# Reading an antibody interface on a bacterial N-acetyltransferase

One phenylalanine in a strand of this target, an N-acetyltransferase from Flavobacteriaceae, is touched by both chains of the antibody. Its aromatic ring gives the site its character. Nothing here has been measured: the structures and the binding outcomes alike are computer estimates.

Target sequence: MSLEIKKNDFLRQFETKIEDCLIKLEYSEQAKNIFLTRFEIHKSLPAEKYQDLFIKLVLDQLAEEEHKVVPTCPKVAAFFKKHRAEYKHLLPAGITL

Starting antibody, heavy and light variable domains: VH: EVQLVQSGAEVKKPGESLKISCKGSGYTFTDHWIGWVRQMPGKGLEWMGFIIPMIGYANYAPSFQGQVTISADKSISTAYLQWSSLKASDTAMYYCARVGKYHKGITLDSWGQGTLVTVSS VL: DIQMTQSPSSLSASVGDRVTITCRASQSIRNELAWYQQKPGKAPKLLIYAASTLQSGVPSRFSGSGSGTDFTLTISSLQPEDFATYYCQQTFTYNTTFGQGTKVEIK

Modelled complex:
Amino acid sequence: MSLEIKKNDFLRQFETKIEDCLIKLEYSEQAKNIFLTRFEIHKSLPAEKYQDLFIKLVLDQLAEEEHKVVPTCPKVAAFFKKHRAEYKHLLPAGITL
Amino acid sequence: EVQLVQSGAEVKKPGESLKISCKGSGYTFTDHWIGWVRQMPGKGLEWMGFIIPMIGYANYAPSFQGQVTISADKSISTAYLQWSSLKASDTAMYYCARVGKYHKGITLDSWGQGTLVTVSS
Amino acid sequence: DIQMTQSPSSLSASVGDRVTITCRASQSIRNELAWYQQKPGKAPKLLIYAASTLQSGVPSRFSGSGSGTDFTLTISSLQPEDFATYYCQQTFTYNTTFGQGTKVEIK
Repeated sequence: MSLEIKKNDFLRQFETKIEDCLIKLEYSEQAKNIFLTRFEIHKSLPAEKYQDLFIKLVLDQLAEEEHKVVPTCPKVAAFFKKHRAEYKHLLPAGITL
Repeated sequence: EVQLVQSGAEVKKPGESLKISCKGSGYTFTDHWIGWVRQMPGKGLEWMGFIIPMIGYANYAPSFQGQVTISADKSISTAYLQWSSLKASDTAMYYCARVGKYHKGITLDSWGQGTLVTVSS
Repeated sequence: DIQMTQSPSSLSASVGDRVTITCRASQSIRNELAWYQQKPGKAPKLLIYAASTLQSGVPSRFSGSGSGTDFTLTISSLQPEDFATYYCQQTFTYNTTFGQGTKVEIK
């Protein structure tokens, strides 16, 4: 299943909607670092189906850029722990997960 | 109740090293970032940067990049600010402050009492 | 860098006066502004965040307003304990910046 990820620069978040239900991941940008700060999913959506897929798609999109990712959101940090081999190259030096 | 307790005042000479501390209590230390703020005598507040203790990530304001090291030891709920070689211009009050976790951006909702650093020959 | 300019740099006022302090950002910061109070020899204290939201425990005589580039801190009826220096801070970027401060003194 593929999700269409929208980068909303005004609200500084990645988002998608499923049947008018929002999934979002807030970000802040400083130099080449993208801070992924807060994940929210509408309570009517099954998180076990969409959470990791959404995070994966956002990270894959960021990997195509010269940005590093600072996962301050616990759910994004947990994703990095689970998928370390694939995504650890996105982390700045010195991050411990 | 949230508290940030800083190490005591320091009197140093130029060229000496220094590490000052900020111990957090009354909250989950790894849920919050810790920022550092300089106040030179008779002057305003200057942002120095922050540490994210949960992941060990430090970030610096441009004028402080390479001038200081910001770090934390989450096992003892303590953040640090350190210099490898002090200058007389480092004479100032140094505050640590907690970043609120429910606000967008760096809002400093609790402050340490400050550490006065005096650097003179 | 986003520069924050406070006005006035200092003012003298009497107990009971209405006091207004302004803060201007060099670019839009939406509503992402905080206000701090600092008394001599003490650490700053957060008064207001998100331009207009009072921090818990802050007296209701303090209020904040504004958005974009122009912001105001108002003390509706100045009390003896309000003589202090006040700072604004943009919280829009992680390279956050403070205004230069406004000292409120006894007339």

That phenylalanine is F35. In the starting model it meets H:F50, H:I52 and H:Y57 from the heavy chain and L:Y94 from the light chain. Nearby, the target's R12 pairs with L:E32 in a salt bridge. The prefixes H: and L: mark the binder's chains, residues without a prefix belong to the target, and numbering runs sequentially along each chain. Each candidate starts from the best design so far, and its edits are kept only if the modelled interaction improves.

## Around T72

Problem: H:M54N + L:N95T changes one residue in CDR-H2 and one in CDR-L3. Can a short polar side chain replace the long, greasy methionine while threonine replaces asparagine?

Solution: The modelled interaction gets weaker, and neither edit is kept. H:M54 lies against T72, whereas H:N54 cannot be placed reliably. L:N95 only grazes Q30, and its replacement is just as uncertain. Losing nonpolar surface at T72 may matter, but the two edits are not separated.

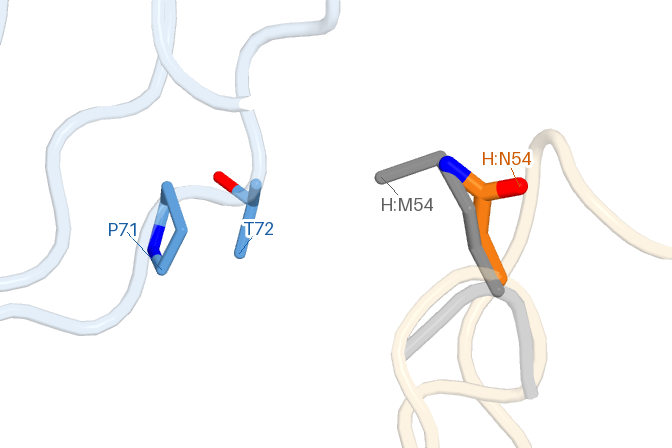
Close-up of H:M54N near P71 and T72, with the old side chain gray, the new one orange and the target's residues blue. The close-ups each come from a single predicted structure, whose polar contacts are dashed; the discussion ignores those that don't recur across predictions.

## Around F35 and I95

Problem: H:Y57R, in CDR-H2, trades an aromatic ring for a long, positively charged chain. How does the site take it?

Solution: The modelled interaction gets much weaker, so H:Y57 stays. The tyrosine hydrogen-bonds to N33 and rests against F35, V70, P92 and I95. The arginine has no dependable position. A charged chain without a ring is probably a poor match for these mostly nonpolar neighbors.

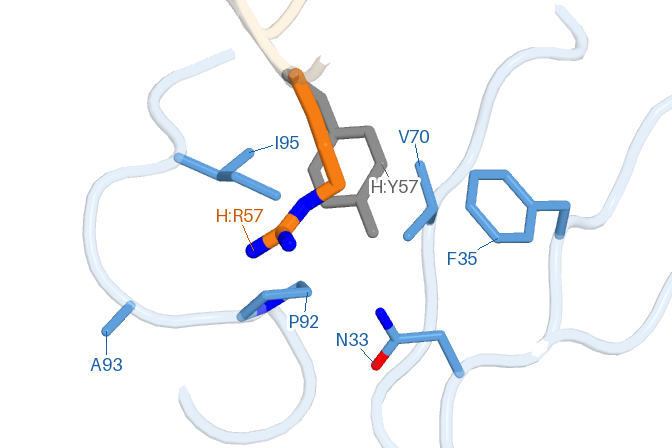
Close-up of H:Y57R with N33, F35, V70, P92, A93 and I95.

## From Q30 to R12

Problem: H:G56N + H:N59T + L:F92Y makes two edits in CDR-H2 and one in CDR-L3. What happens when glycine gains a side chain, asparagine becomes threonine and phenylalanine gains a hydroxyl?

Solution: The modelled interaction gets stronger, and all three edits are carried forward. H:T59 keeps the hydrogen bond to Q30 and adds close contact with it, while the backbone of H:Y60 gains its own hydrogen bond there. L:Y92 holds R12 just as L:F92 did, and H:N56 stays at the margin of G94 and T96. One bond is lost, from L:R30 to the backbone of F10. The firmer grip on Q30 may help, though no single edit can claim the gain.

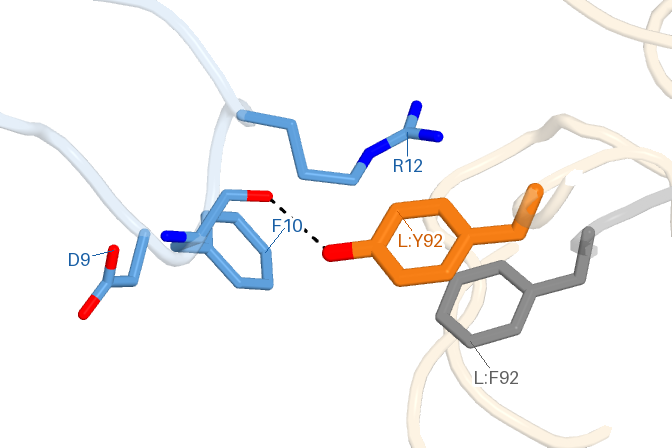
Close-up of L:F92Y with D9, F10 and R12.

Problem: H:K104R + L:E32L + L:Y92F changes CDR-H3, CDR-L1 and CDR-L3 together. One positive charge replaces another, an acid becomes leucine, and the tyrosine hydroxyl goes. Where does the balance fall?

Solution: The modelled interaction stays about level, so the best design so far is unchanged. H:R104 gains a salt bridge with E26 and hydrogen bonds to the backbone of L11 and R12, though it still sits near the like charge of R12. Meanwhile L:L32 gives up the salt bridge that L:E32 makes with R12. L:F92 keeps the contacts of L:Y92. The charge pair gained may offset the one lost.

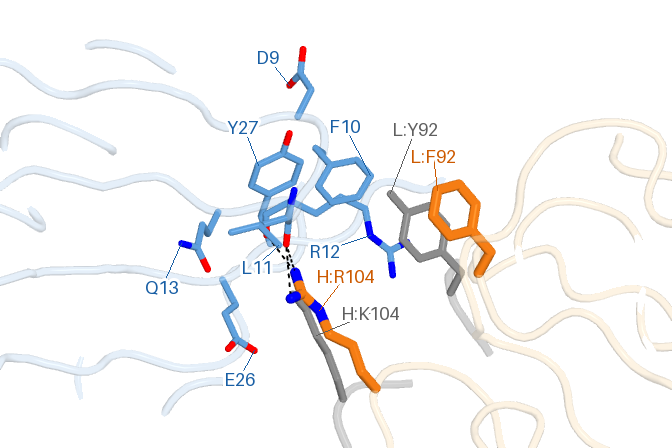
Close-up of H:K104R and L:Y92F with D9, F10, L11, R12, Q13, E26 and Y27.

## F35 from both chains

Problem: H:Y57F + L:R30Q removes a hydroxyl in CDR-H2 and a positive charge in CDR-L1. Are those groups needed?

Solution: The modelled interaction gets stronger, and both edits are carried forward. H:F57 loses the hydrogen bond to N33 but keeps F35, V70, P92 and I95. L:R30 sat close to the like charge of R12; L:Q30 instead hydrogen-bonds to the backbone of F10. Relief from that repulsion is a plausible cause, but the edits were not tried apart.

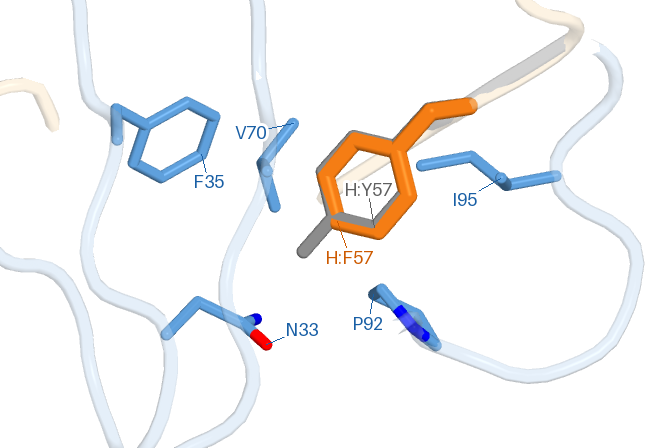
Close-up of H:Y57F with N33, F35, V70, P92 and I95.

Problem: H:F57L keeps the CDR-H2 side chain nonpolar but removes its ring. Is greasiness enough?

Solution: The modelled interaction gets much weaker, and H:F57 remains. The phenylalanine touches F35, V70, P92 and I95, while the leucine has no trustworthy placement. The missing aromatic ring is the likeliest reason.

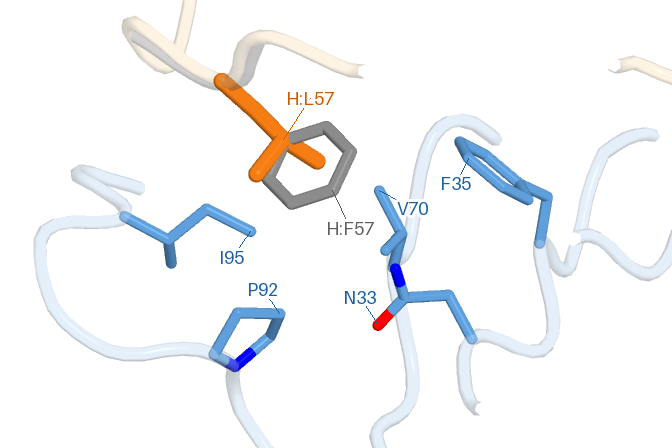
Close-up of H:F57L, laid onto the earlier design's pose, with N33, F35, V70, P92 and I95.

Problem: L:Y94H, in CDR-L3, swaps tyrosine for a smaller, more polar ring. Does any ring do?

Solution: The modelled interaction gets much weaker, and L:Y94 stays. The tyrosine covers S28, Q30 and F35. The histidine gains a hydrogen bond to S28 and still meets F35, but loses Q30. Its smaller size may leave too little contact.

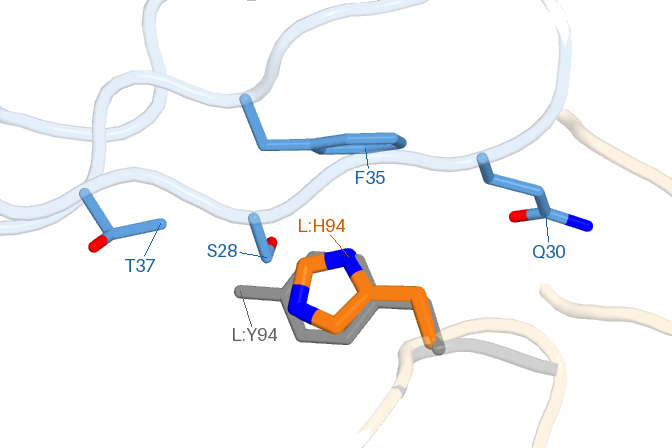
Close-up of L:Y94H with S28, Q30, F35 and T37.

Problem: H:F57M + L:Y92I puts flexible methionine in CDR-H2 and branched isoleucine in CDR-L3. Can nonpolar chains stand in for two rings?

Solution: Here too the modelled interaction gets much weaker, and neither edit is kept. H:F57 had its four neighbors around F35, and L:Y92 had R12, held by contact and by a backbone hydrogen bond. Neither replacement settles into a clear position. Loss of aromaticity may be to blame, but the edits share the result.

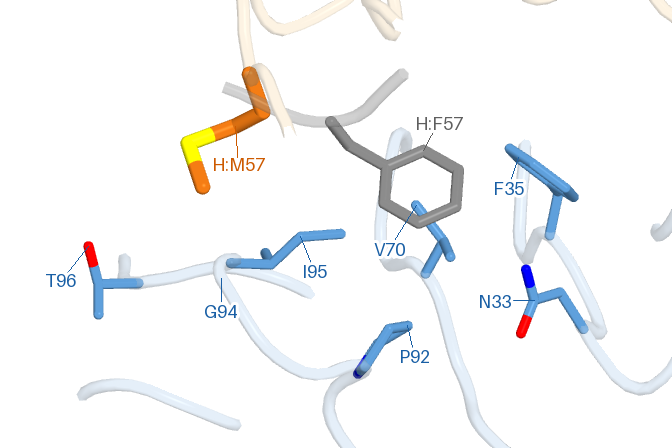
Close-up of H:F57M with N33, F35, V70, P92, G94, I95 and T96.

## The strand from S28 to F35

Problem: L:N95D, in CDR-L3, keeps the size of the side chain but gives it a negative charge. What does the charge do?

Solution: The modelled interaction gets stronger, and L:D95 is carried forward. The direct change is small: L:N95 grazes Q30, and L:D95 grazes Q30 and A31. Elsewhere L:Q30 now lies against F10. These contacts hardly explain the gain.

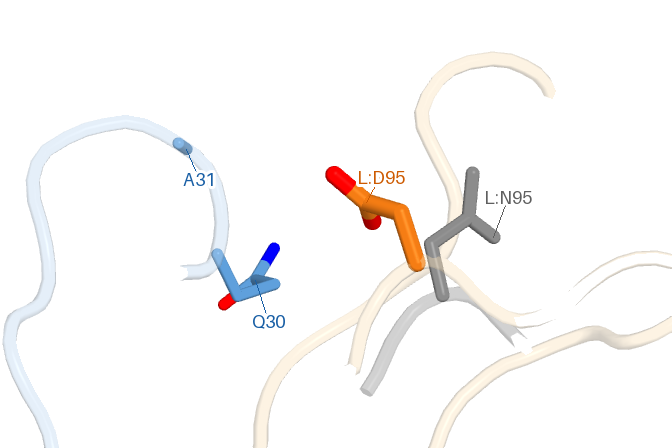
Close-up of L:N95D with Q30 and A31.

Problem: H:F57L returns, now on a design that carries L:D95. Does the new background alter the answer?

Solution: No; the modelled interaction again gets much weaker, and H:F57 stays. The phenylalanine's contacts with F35, V70, P92 and I95 are the same as before, and the leucine is still poorly defined. As before, the lack of a ring is the simplest explanation.

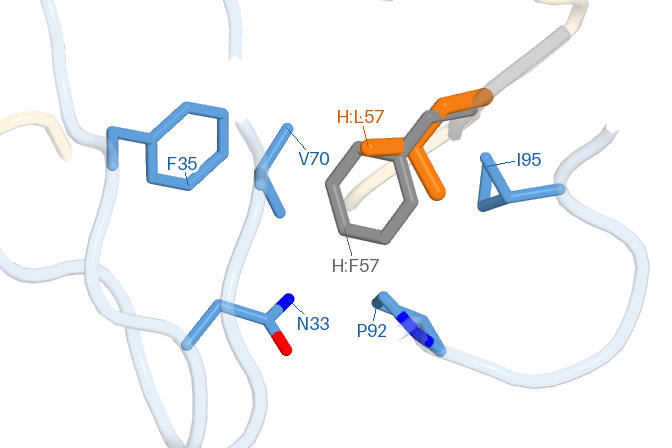
Close-up of H:F57L with N33, F35, V70, P92 and I95.

Problem: L:Y94E replaces the CDR-L3 tyrosine with a flexible acid. Can a charge do the ring's work?

Solution: The modelled interaction gets much weaker, and L:Y94 is retained. Yet the contact list looks healthy: L:E94 still reaches S28, Q30 and F35, adds a hydrogen bond to S28, and H:W33 now meets F35. Contacts alone do not explain the drop; a charged chain may simply be a poor partner for F35's ring.

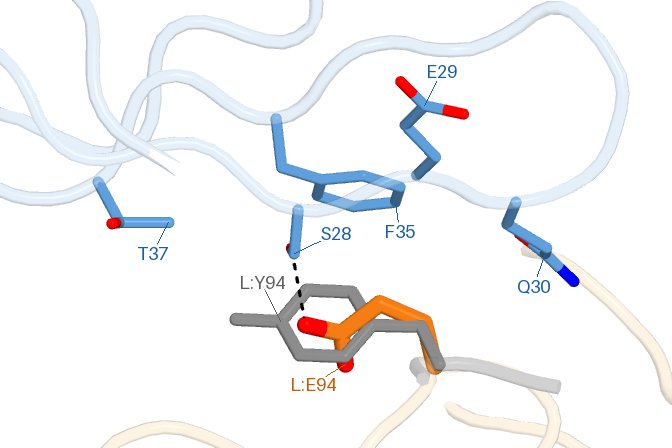
Close-up of L:Y94E with S28, E29, Q30, F35 and T37.

Problem: L:D95F puts a large nonpolar ring where CDR-L3 has a small acid. Is there a use for it beside Q30?

Solution: The modelled interaction gets much weaker, and L:D95 stays. L:F95 still grazes Q30 but leaves A31, and L:Q30 loses its contact with F10. A bulky, greasy ring probably suits the polar side chain of Q30 badly.

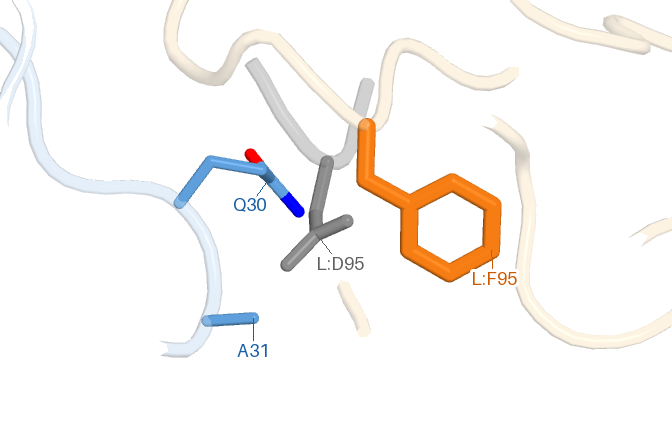
Close-up of L:D95F with Q30 and A31.

Problem: L:T93N, also in CDR-L3, exchanges one small polar residue for another. Can so modest an edit register?

Solution: The modelled interaction gets stronger, and L:N93 is carried forward. Both the threonine and the asparagine only skim E29, so the contacts give no reason for the gain.

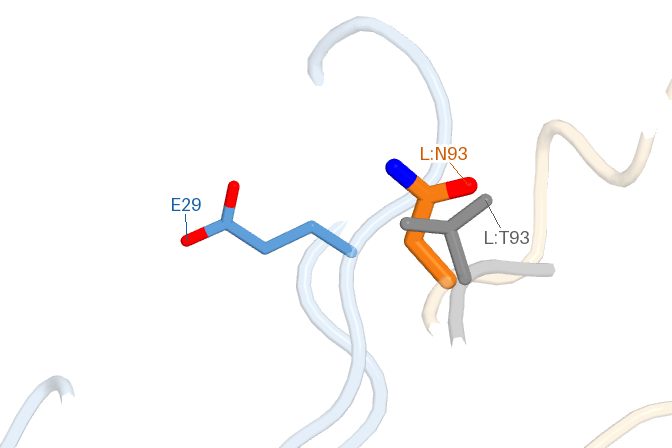
Close-up of L:T93N with E29.

## Across the footprint

Problem: H:N56W + H:K104Y + L:D95W places large aromatic rings in CDR-H2, CDR-H3 and CDR-L3. Does the site have a use for more rings?

Solution: The modelled interaction gets much weaker, and all three edits are dropped. In the best design so far, the side chain of H:N56 hydrogen-bonds to the backbone of G94, and that of L:D95 bonds to Q30 and to the backbone of A31. H:K104 sits near R12. None of the new rings is placed with any certainty. Bulk in place of small polar groups may be the trouble, but the edits cannot be ranked.

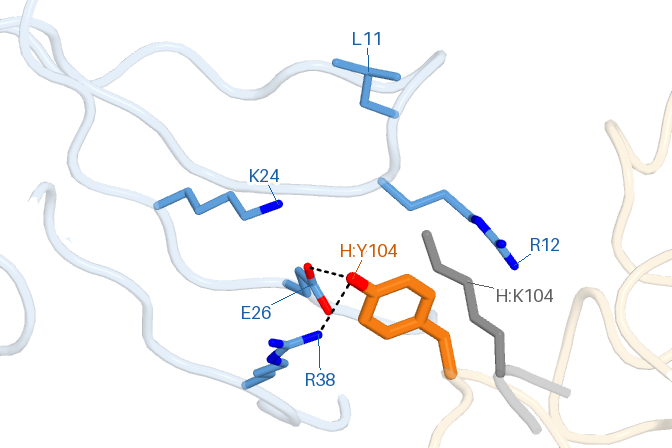
Close-up of H:K104Y with L11, R12, K24, E26 and R38.

Problem: H:I52L, in CDR-H2, keeps the same atoms and merely moves a branch. Does shape alone matter?

Solution: The modelled interaction gets much weaker, and H:I52 stays. The isoleucine lies against F35; the leucine's position is unclear. With size and polarity nearly unchanged, the different branching is the likely cause.

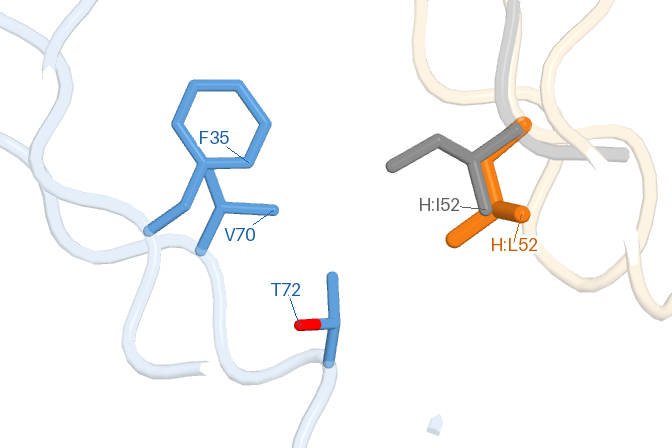
Close-up of H:I52L, laid onto the earlier design's pose, with F35, V70 and T72.

Problem: H:T59Q + L:Y94W lengthens a polar chain in CDR-H2 and enlarges a ring in CDR-L3. Does extra reach help?

Solution: The modelled interaction gets much weaker, and neither edit is kept. H:T59 loses its hydrogen bond to Q30, with H:Q59 only brushing past. L:W94 keeps S28, Q30 and F35 and adds T37, but H:F50 and H:I52 both leave F35. The added bulk may disturb the heavy chain's fit, though the two edits are not separated.

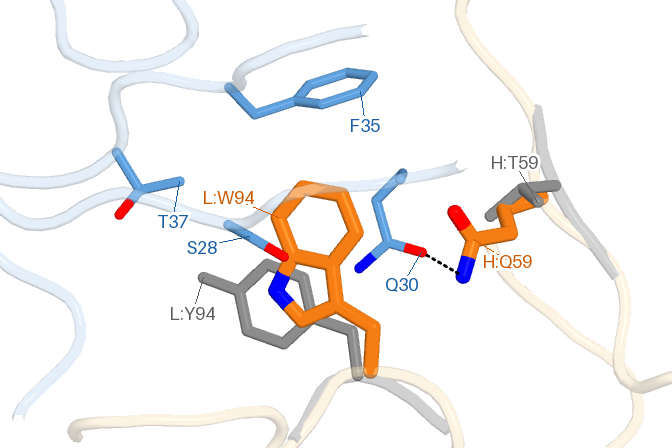
Close-up of L:Y94W and H:T59Q, with the old binder laid onto the new pose, and S28, Q30, F35 and T37.

## The best design

The best design overall is the one reached with L:T93N. It also carries H:G56N, H:Y57F, H:N59T, L:R30Q, L:F92Y and L:N95D, and its modelled interaction is much stronger than the starting antibody's.

Final antibody, heavy and light variable domains: VH: EVQLVQSGAEVKKPGESLKISCKGSGYTFTDHWIGWVRQMPGKGLEWMGFIIPMINFATYAPSFQGQVTISADKSISTAYLQWSSLKASDTAMYYCARVGKYHKGITLDSWGQGTLVTVSS VL: DIQMTQSPSSLSASVGDRVTITCRASQSIQNELAWYQQKPGKAPKLLIYAASTLQSGVPSRFSGSGSGTDFTLTISSLQPEDFATYYCQQTYNYDTTFGQGTKVEIK

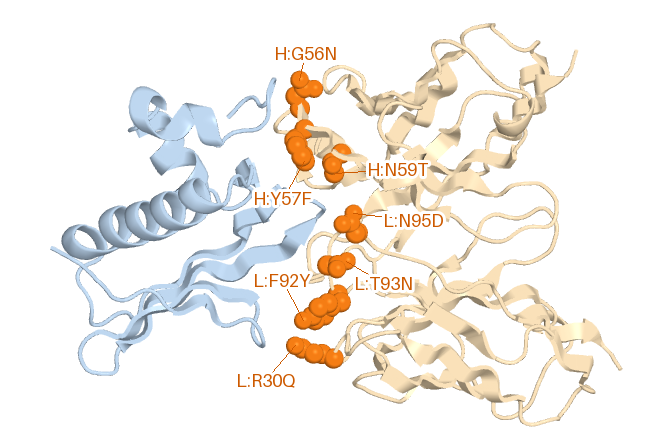
The whole final complex, with the target pale blue, the binder pale orange and the side chains that differ from the start as orange spheres.

## What this target wants from a binder

The predictions favor an aromatic ring at H:57 against F35, V70, P92 and I95. Phenylalanine and tyrosine both serve; arginine and leucine each fail alone. At H:52 they favor isoleucine over leucine. At L:94 they favor tyrosine, since histidine and glutamate each cost much even while touching F35.

Beside Q30, L:95 favors a small acid, and a large nonpolar ring is best avoided. L:93 favors asparagine over threonine, for reasons the contacts do not show.

Other lessons are softer because edits came together. Asparagine at H:56, threonine at H:59 and uncharged glutamine at L:30 all arrived in improved groups. Around R12, an aromatic residue at L:92 looks suitable, and L:E32 offers a salt bridge, though a mixed candidate without it held level. H:104 accepts lysine, and perhaps arginine, which can reach E26. Methionine at H:54 is the cautious choice near T72.